The starting design was an 80-residue minibinder with a four-stranded sheet and a C-terminal helix. It had no reliably predicted position on its target, a bacterial TIGR04076 family protein. None of these binders was made or tested, so structures and binding effects alike are computed.

Target: MEFSEEKVKAISQARGMKPVRVTLVEKIGVCPHEVGDNFLYHHPMFTPQGVCGVAAHSMMPFVQRSADGVPSWEKDNPAIYLIHCPSKKGTIWRIERAE

Starting design: MTKEEIAKLVDKNPKFLGFENQDNYYMFAMDIDGAIVQVLIYKDDEDEAYVRVTDEDGSHSFIISRKEAFELFDRVLERQ

The two are predicted to dock like this:
Amino acid sequence: MEFSEEKVKAISQARGMKPVRVTLVEKIGVCPHEVGDNFLYHHPMFTPQGVCGVAAHSMMPFVQRSADGVPSWEKDNPAIYLIHCPSKKGTIWRIERAE
Amino acid sequence: MTKEEIAKLVDKNPKFLGFENQDNYYMFAMDIDGAIVQVLIYKDDEDEAYVRVTDEDGSHSFIISRKEAFELFDRVLERQ
Repeated sequence: MEFSEEKVKAISQARGMKPVRVTLVEKIGVCPHEVGDNFLYHHPMFTPQGVCGVAAHSMMPFVQRSADGVPSWEKDNPAIYLIHCPSKKGTIWRIERAE
Repeated sequence: MTKEEIAKLVDKNPKFLGFENQDNYYMFAMDIDGAIVQVLIYKDDEDEAYVRVTDEDGSHSFIISRKEAFELFDRVLERQ
């Protein structure tokens, strides 16, 4: 029994969701990624391989909001979400539409 | 929200949030009636999946079968 990953991708496409890029911008604690590392969500409802699971879980609702064009709470830069991954001291990720 | 409540509500108006295929687990999440439901399935040969429900009252967890997790996933996607 397997998950139908193609259905997840198809839902992203049918909803017209735009690709989203997440970028590690600040490393406060330890993390397997390095500042500047980035990942492209070709299908925003499908997390790309390689993203740390804690970060991915933290970002998931905001990747979807970014893909839908919902403005963030960053008044000076509402096209960008800044999300704190809580792994110990944590990390800061920037989430934005890739296009 | 209980396992039985999730089963009833998923047929109404669930919002699929996303899916992960990580090295050692799958995870998918949905919003059902204002509650965030996360389902975690370890890829090593276990027969169980772990559900965490977070709502205005806090969060709680319970176990469902791996089969139930796959069925839930399919039903939620059919509603999208």

Trial 1 made the substitution F73Y in the binder's C-terminal helix, and the variant was predicted to bind more weakly than the start. It added a hydroxyl to the ring, but neither design docked convincingly, so no contact explained the drop.

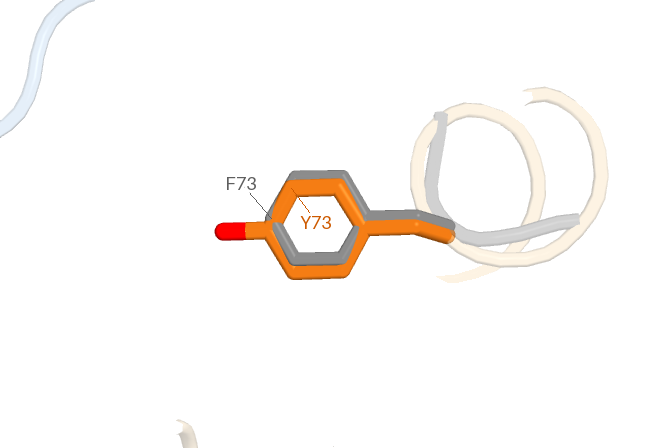
Binder substitution F73Y, with the old binder laid onto the new pose and no target residue near enough to draw; close-ups show old side chains in gray, new in orange and target residues in blue. Here and below, any dashes link polar atoms that lie close in one sampled model; the text counts only contacts that most of the models share.

Trial 2 brought F16S, G18A and N21Q in strand 1, with L77P in the helix. Together they hurt predicted binding. Proline can disrupt a helix, but with the pose still unresolved, no one change could be blamed.

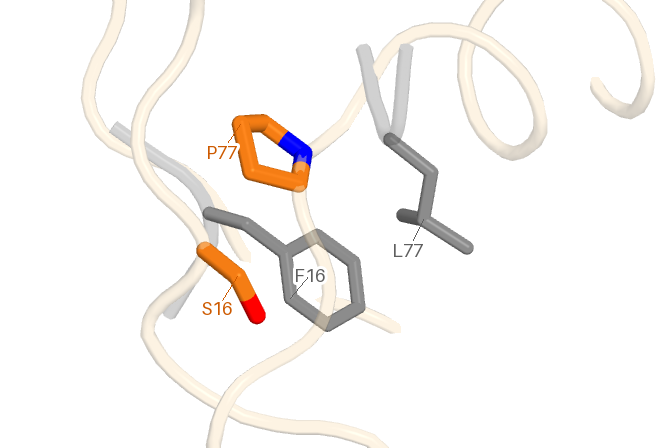
F16S and L77P, with the old binder laid onto the new pose and no target residue in range.

With I36V in trial 3, computed affinity declined. Removing a methyl group in strand 3 left the binder as unsettled as before, with no interface to interpret.

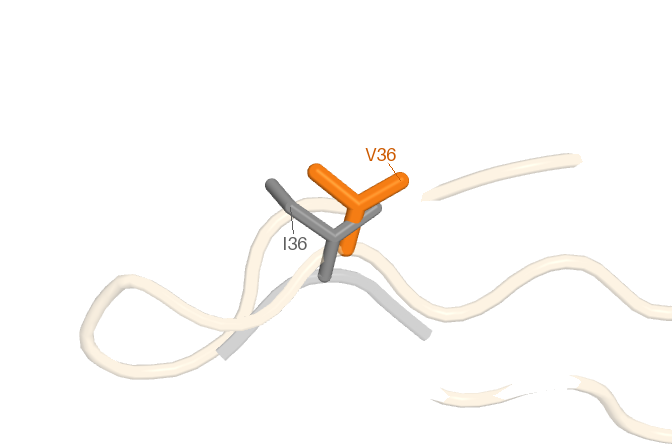
I36V, with no target residue near enough to show.

Trial 4 tried M27S in strand 2. The variant was predicted to bind more tightly and became the incumbent. The binder now docked, although the serine had no consistent contact with the target. Perhaps the long methionine had kept the sheet from approaching.

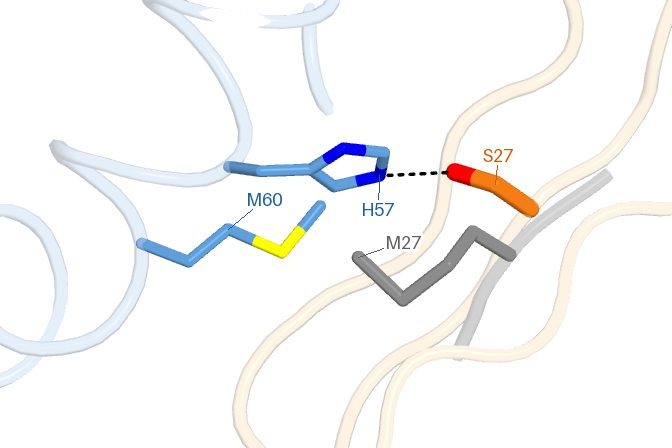
M27S beside target H57 and M60.

Trial 5 combined D23E, I41T, F73Y and Q80L, which badly hurt predicted binding. In the incumbent, loop residue D23 grazed target Q49, strand residue I41 lay against target F3, F73 met target F3 and V8, and terminal Q80 rested on target I11. The variant had no dependable pose. Adding hydroxyls at 41 and 73, against a hydrophobic patch, was one plausible cause.

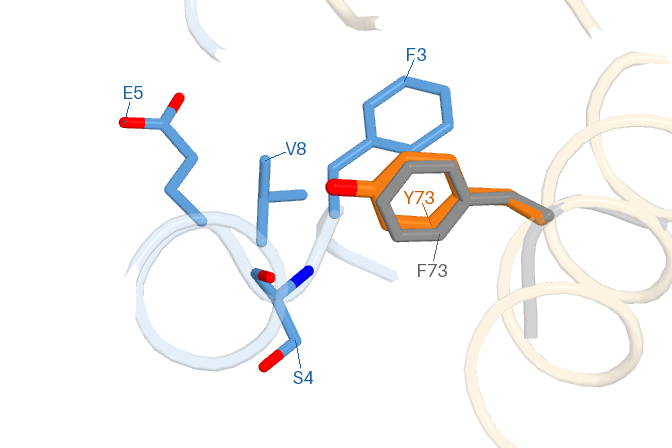
F73Y with target F3, S4, E5 and V8, the variant laid onto the earlier pose.

For F73L alone, in trial 6, computed affinity fell sharply. The ring's packing against target F3 and V8 gave way to an uncertain pose. Leucine is also hydrophobic, so the size and flat shape of phenylalanine probably mattered.

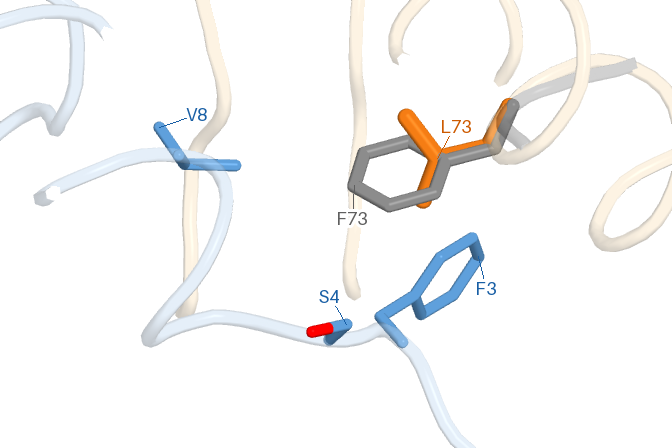
F73L with target F3, S4 and V8, the variant laid onto the earlier pose.

Trial 7 introduced Q38N, I41V, K67R and E78S, and the variant was predicted to bind far more weakly. In strand 3, Q38 had lain against target H57 and I41 against target F3. On the helix, K67 had met target M1 and E78 had brushed target K7. Docking became unreliable, possibly because the shorter strand residues no longer reached their partners, though neither was tried alone.

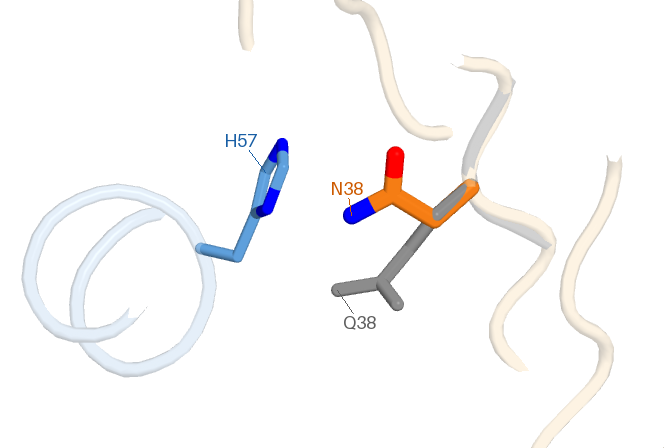
Q38N with target H57, the variant laid onto the earlier pose.

Trial 8 brought E20L, Y25F, F70V and E71D. These greatly helped predicted binding, and all four passed into the new incumbent. In strand 1, E20 had rested on target T47 and M60, whereas leucine settled against A56, H57 and M60. In strand 2, Y25 had only skimmed target G53, whereas phenylalanine packed against G53 and H57. On the helix, V70 kept target E2 and F3 but gave up M1, and position 71 had no lasting contact in either form.

The binder also shifted. Its K15 formed a salt bridge with target D68, while F16 gained packing on target I11 and traded a backbone hydrogen bond to Q64 for one to R15. Binder F19 lost its backbone pairing with target M45 and its packing on F46. Shedding a charge and a hydroxyl plausibly made positions 20 and 25 easier to bury against the target's helix, but the credit belonged to the set.

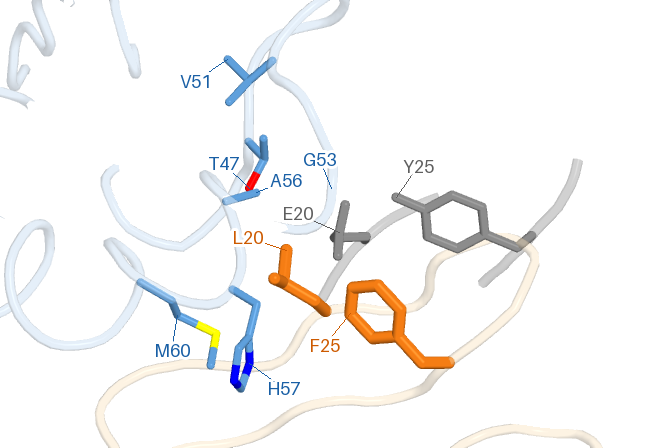
E20L and Y25F among target T47, V51, G53, A56, H57 and M60.

With S27E in trial 9, computed affinity dropped steeply. By now the serine packed against target H57 and hydrogen-bonded to it, and glutamate left the binder without a credible pose. Taken with the original methionine, this suggested too little room for a long side chain, charged or not.

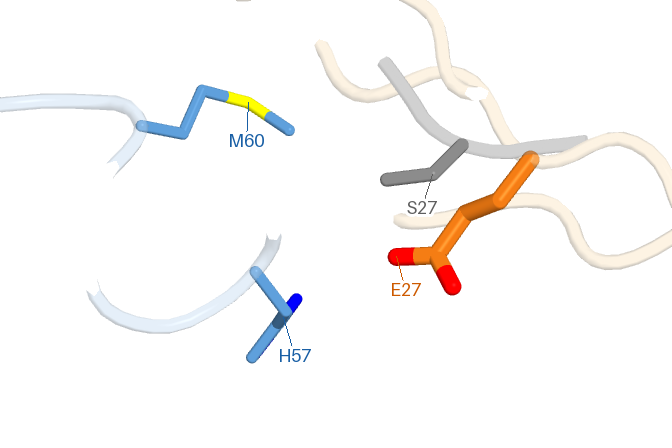
S27E beside target H57 and M60.

Trial 10 made D55S in strand 4, and the variant was predicted to bind about as well as the incumbent, which stayed. Both side chains only grazed target W73, so the charge seemed to matter little. A new contact between binder L77 and target I11 brought no clear benefit.

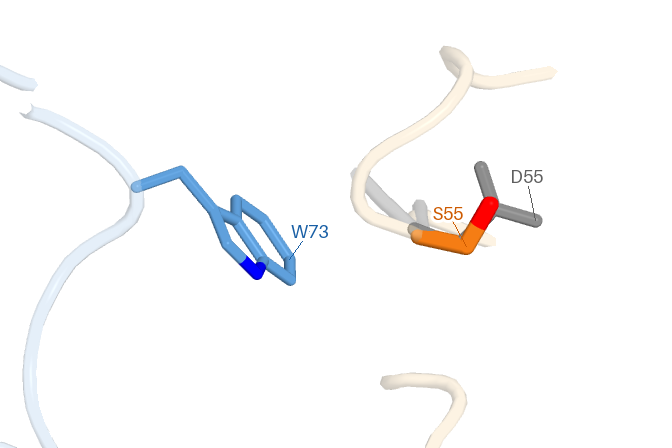
D55S beside target W73.

Trial 11 turned to L17Y in strand 1, which hurt predicted binding. Leucine had packed against target P61 and Q64, while tyrosine lay against M60 and P61. Elsewhere, binder G34 lost its backbone hydrogen bond to target R65, and binder E78 its salt bridge with target K7. The larger ring may have nudged the binder out of its best fit.

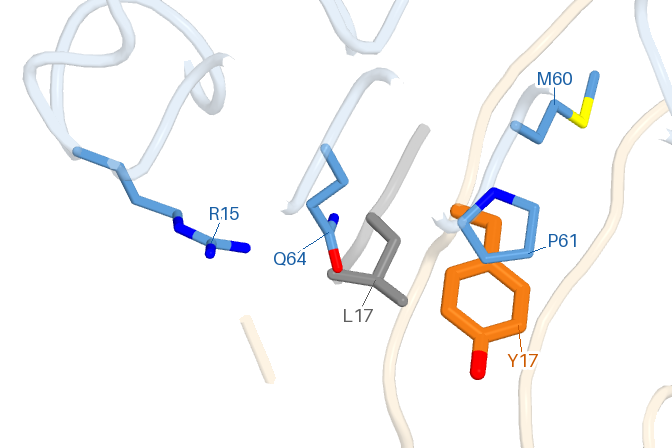
L17Y among target R15, M60, P61 and Q64.

For L17G, in trial 12, computed affinity declined a great deal. Glycine made only glancing contact with target M60, P61 and Q64. The G34 and E78 interactions again disappeared, binder F16 came off target I11, and binder K15 ended up near the like-charged target R15. Leucine apparently filled a space that tyrosine fitted poorly and glycine left empty.

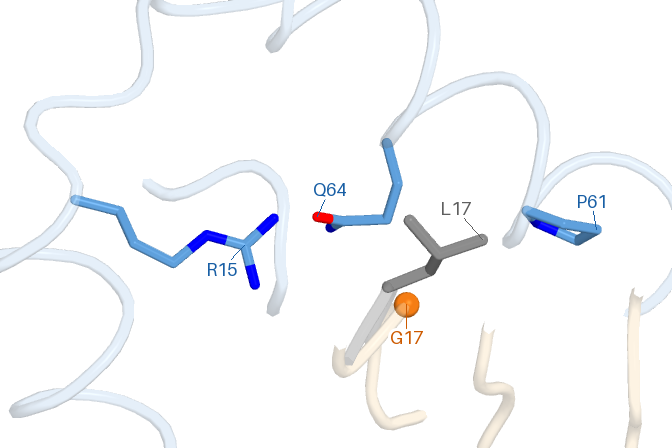
L17G among target R15, P61 and Q64.

Trial 13 combined L17S, L20N, E56M and L77Y, and the variant was predicted to bind much more weakly. Its placement became uncertain. L17 had rested on target P61 and Q64, L20 on A56, H57 and M60, loop residue E56 on W73, and helix residue L77 on K7 and V8. Replacing three interface leucines with more polar residues probably cost hydrophobic packing, though the effects could not be separated.

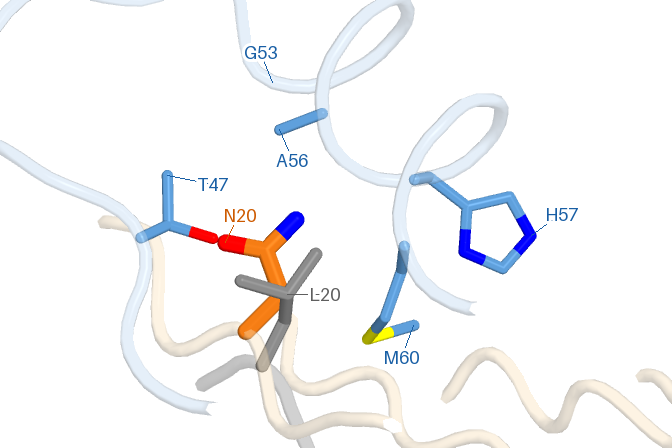
L20N among target T47, G53, A56, H57 and M60.

Trial 14 took up I36F, which severely hurt predicted binding. Isoleucine had nestled against target P61, F62 and R65, but phenylalanine only brushed H57 and P61. Binder K15 lost target D68, and F16 lost I11 and R15. Binder F19 returned to target M45 and F46 and added a backbone bond to T47. The ring seemed too bulky for the site, pushing the binder toward something like its earlier pose.

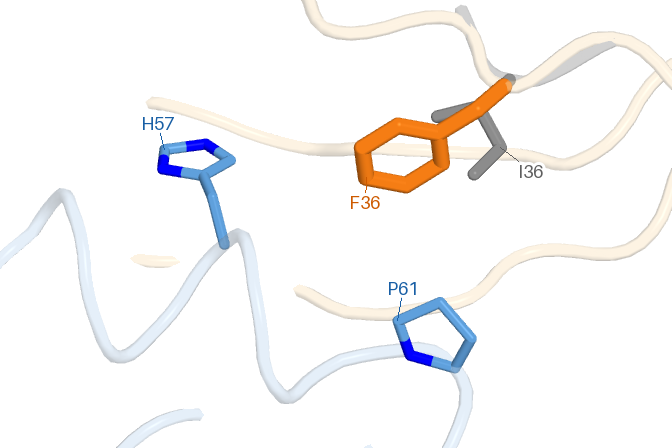
I36F with target H57 and P61, the old binder laid onto the new pose.

With F19R, Q38Y, E56L and E78Q in trial 15, computed affinity fell heavily. In the incumbent, F19 packed against target F3, E5 and V8, while Q38 lay on P61 and hydrogen-bonded to the backbone of H57. Binder E56 met target W73, and E78 paired with K7. The variant found no dependable pose. A charge in place of F19 or a bulky ring at 38 could each have been responsible.

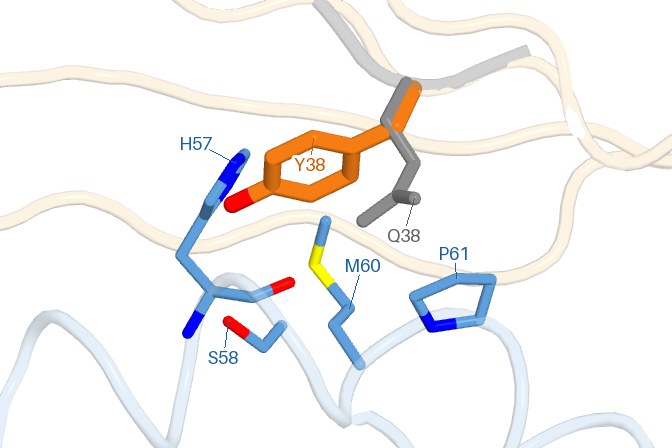
Q38Y with target H57, S58, M60 and P61, the variant laid onto the earlier pose.

Trial 16 reversed a charge with K15E. Variant and incumbent were predicted to bind about equally, and lysine was kept. Glutamate exchanged the salt bridge to target D68 for bridges to R15 and R65, but sat near the like-charged D68. Target R65 left binder G34 and I36 and met L17, while binder Q38 gained a hydrogen bond to the backbone of target S58. On this patch of mixed charge, gains and losses seemed to cancel.

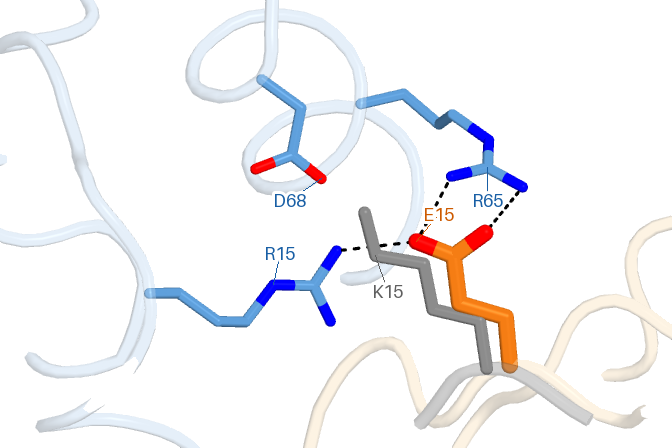
K15E among target R15, R65 and D68.

Trial 17 returned to I36V. It helped predicted binding and was carried forward. Valine kept isoleucine's contacts with target P61, F62 and R65. Binder L17 gained packing on R65 and T54 on F62, although the G34 hydrogen bond was lost. The smaller side chain may have let the sheet sit closer. The same substitution had fared worse in trial 3, when there was no settled interface for it to refine.

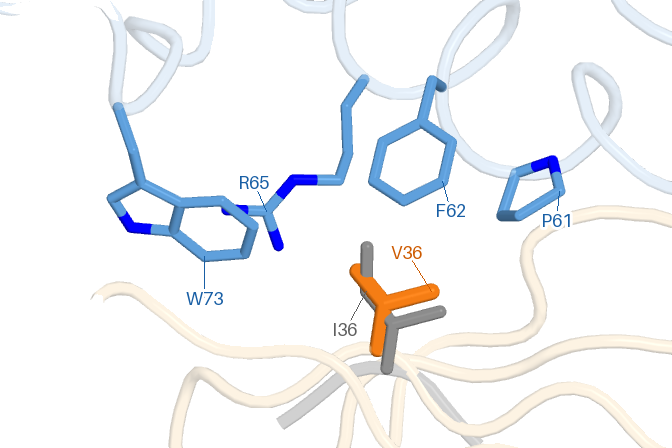
I36V among target P61, F62, R65 and W73.

That variant was the best overall, carrying E20L, Y25F, M27S, I36V, F70V and E71D. It had a confidently modelled interface and was predicted to bind far better than the start.

Final design: MTKEEIAKLVDKNPKFLGFLNQDNFYSFAMDIDGAVVQVLIYKDDEDEAYVRVTDEDGSHSFIISRKEAVDLFDRVLERQ

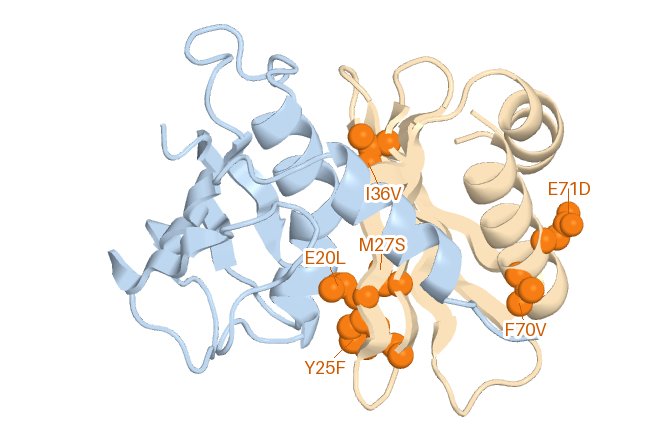
The final complex, with the target in pale blue, the binder in pale orange and side chains that differ from the start as orange spheres.

The predictions favored a binder that covered two largely hydrophobic surfaces. Against the target's N-terminal F3, V8 and I11, the best design placed F16, F19, F28, I41, F73 and L77, and the ring at 73 could not be traded for leucine. Along the target's helix from G53 to R65, the models preferred leucine at binder position 17, a small serine at 27 and a compact valine at 36. Nonpolar L20 and F25 also suited this surface, though they arrived only as part of a set, and Q38 supplied hydrogen bonds to the target's backbone.

Around these patches, binder D31 and R66 formed salt bridges with target R65 and E2. Position 15 accepted either charge, and 55 tolerated losing its own. The changes to avoid, by these predictions, were long side chains at 27, aromatic bulk at 17 or 36, and removing the side chain at 17. Sets of substitutions that made the hydrophobic contacts more polar also fared poorly.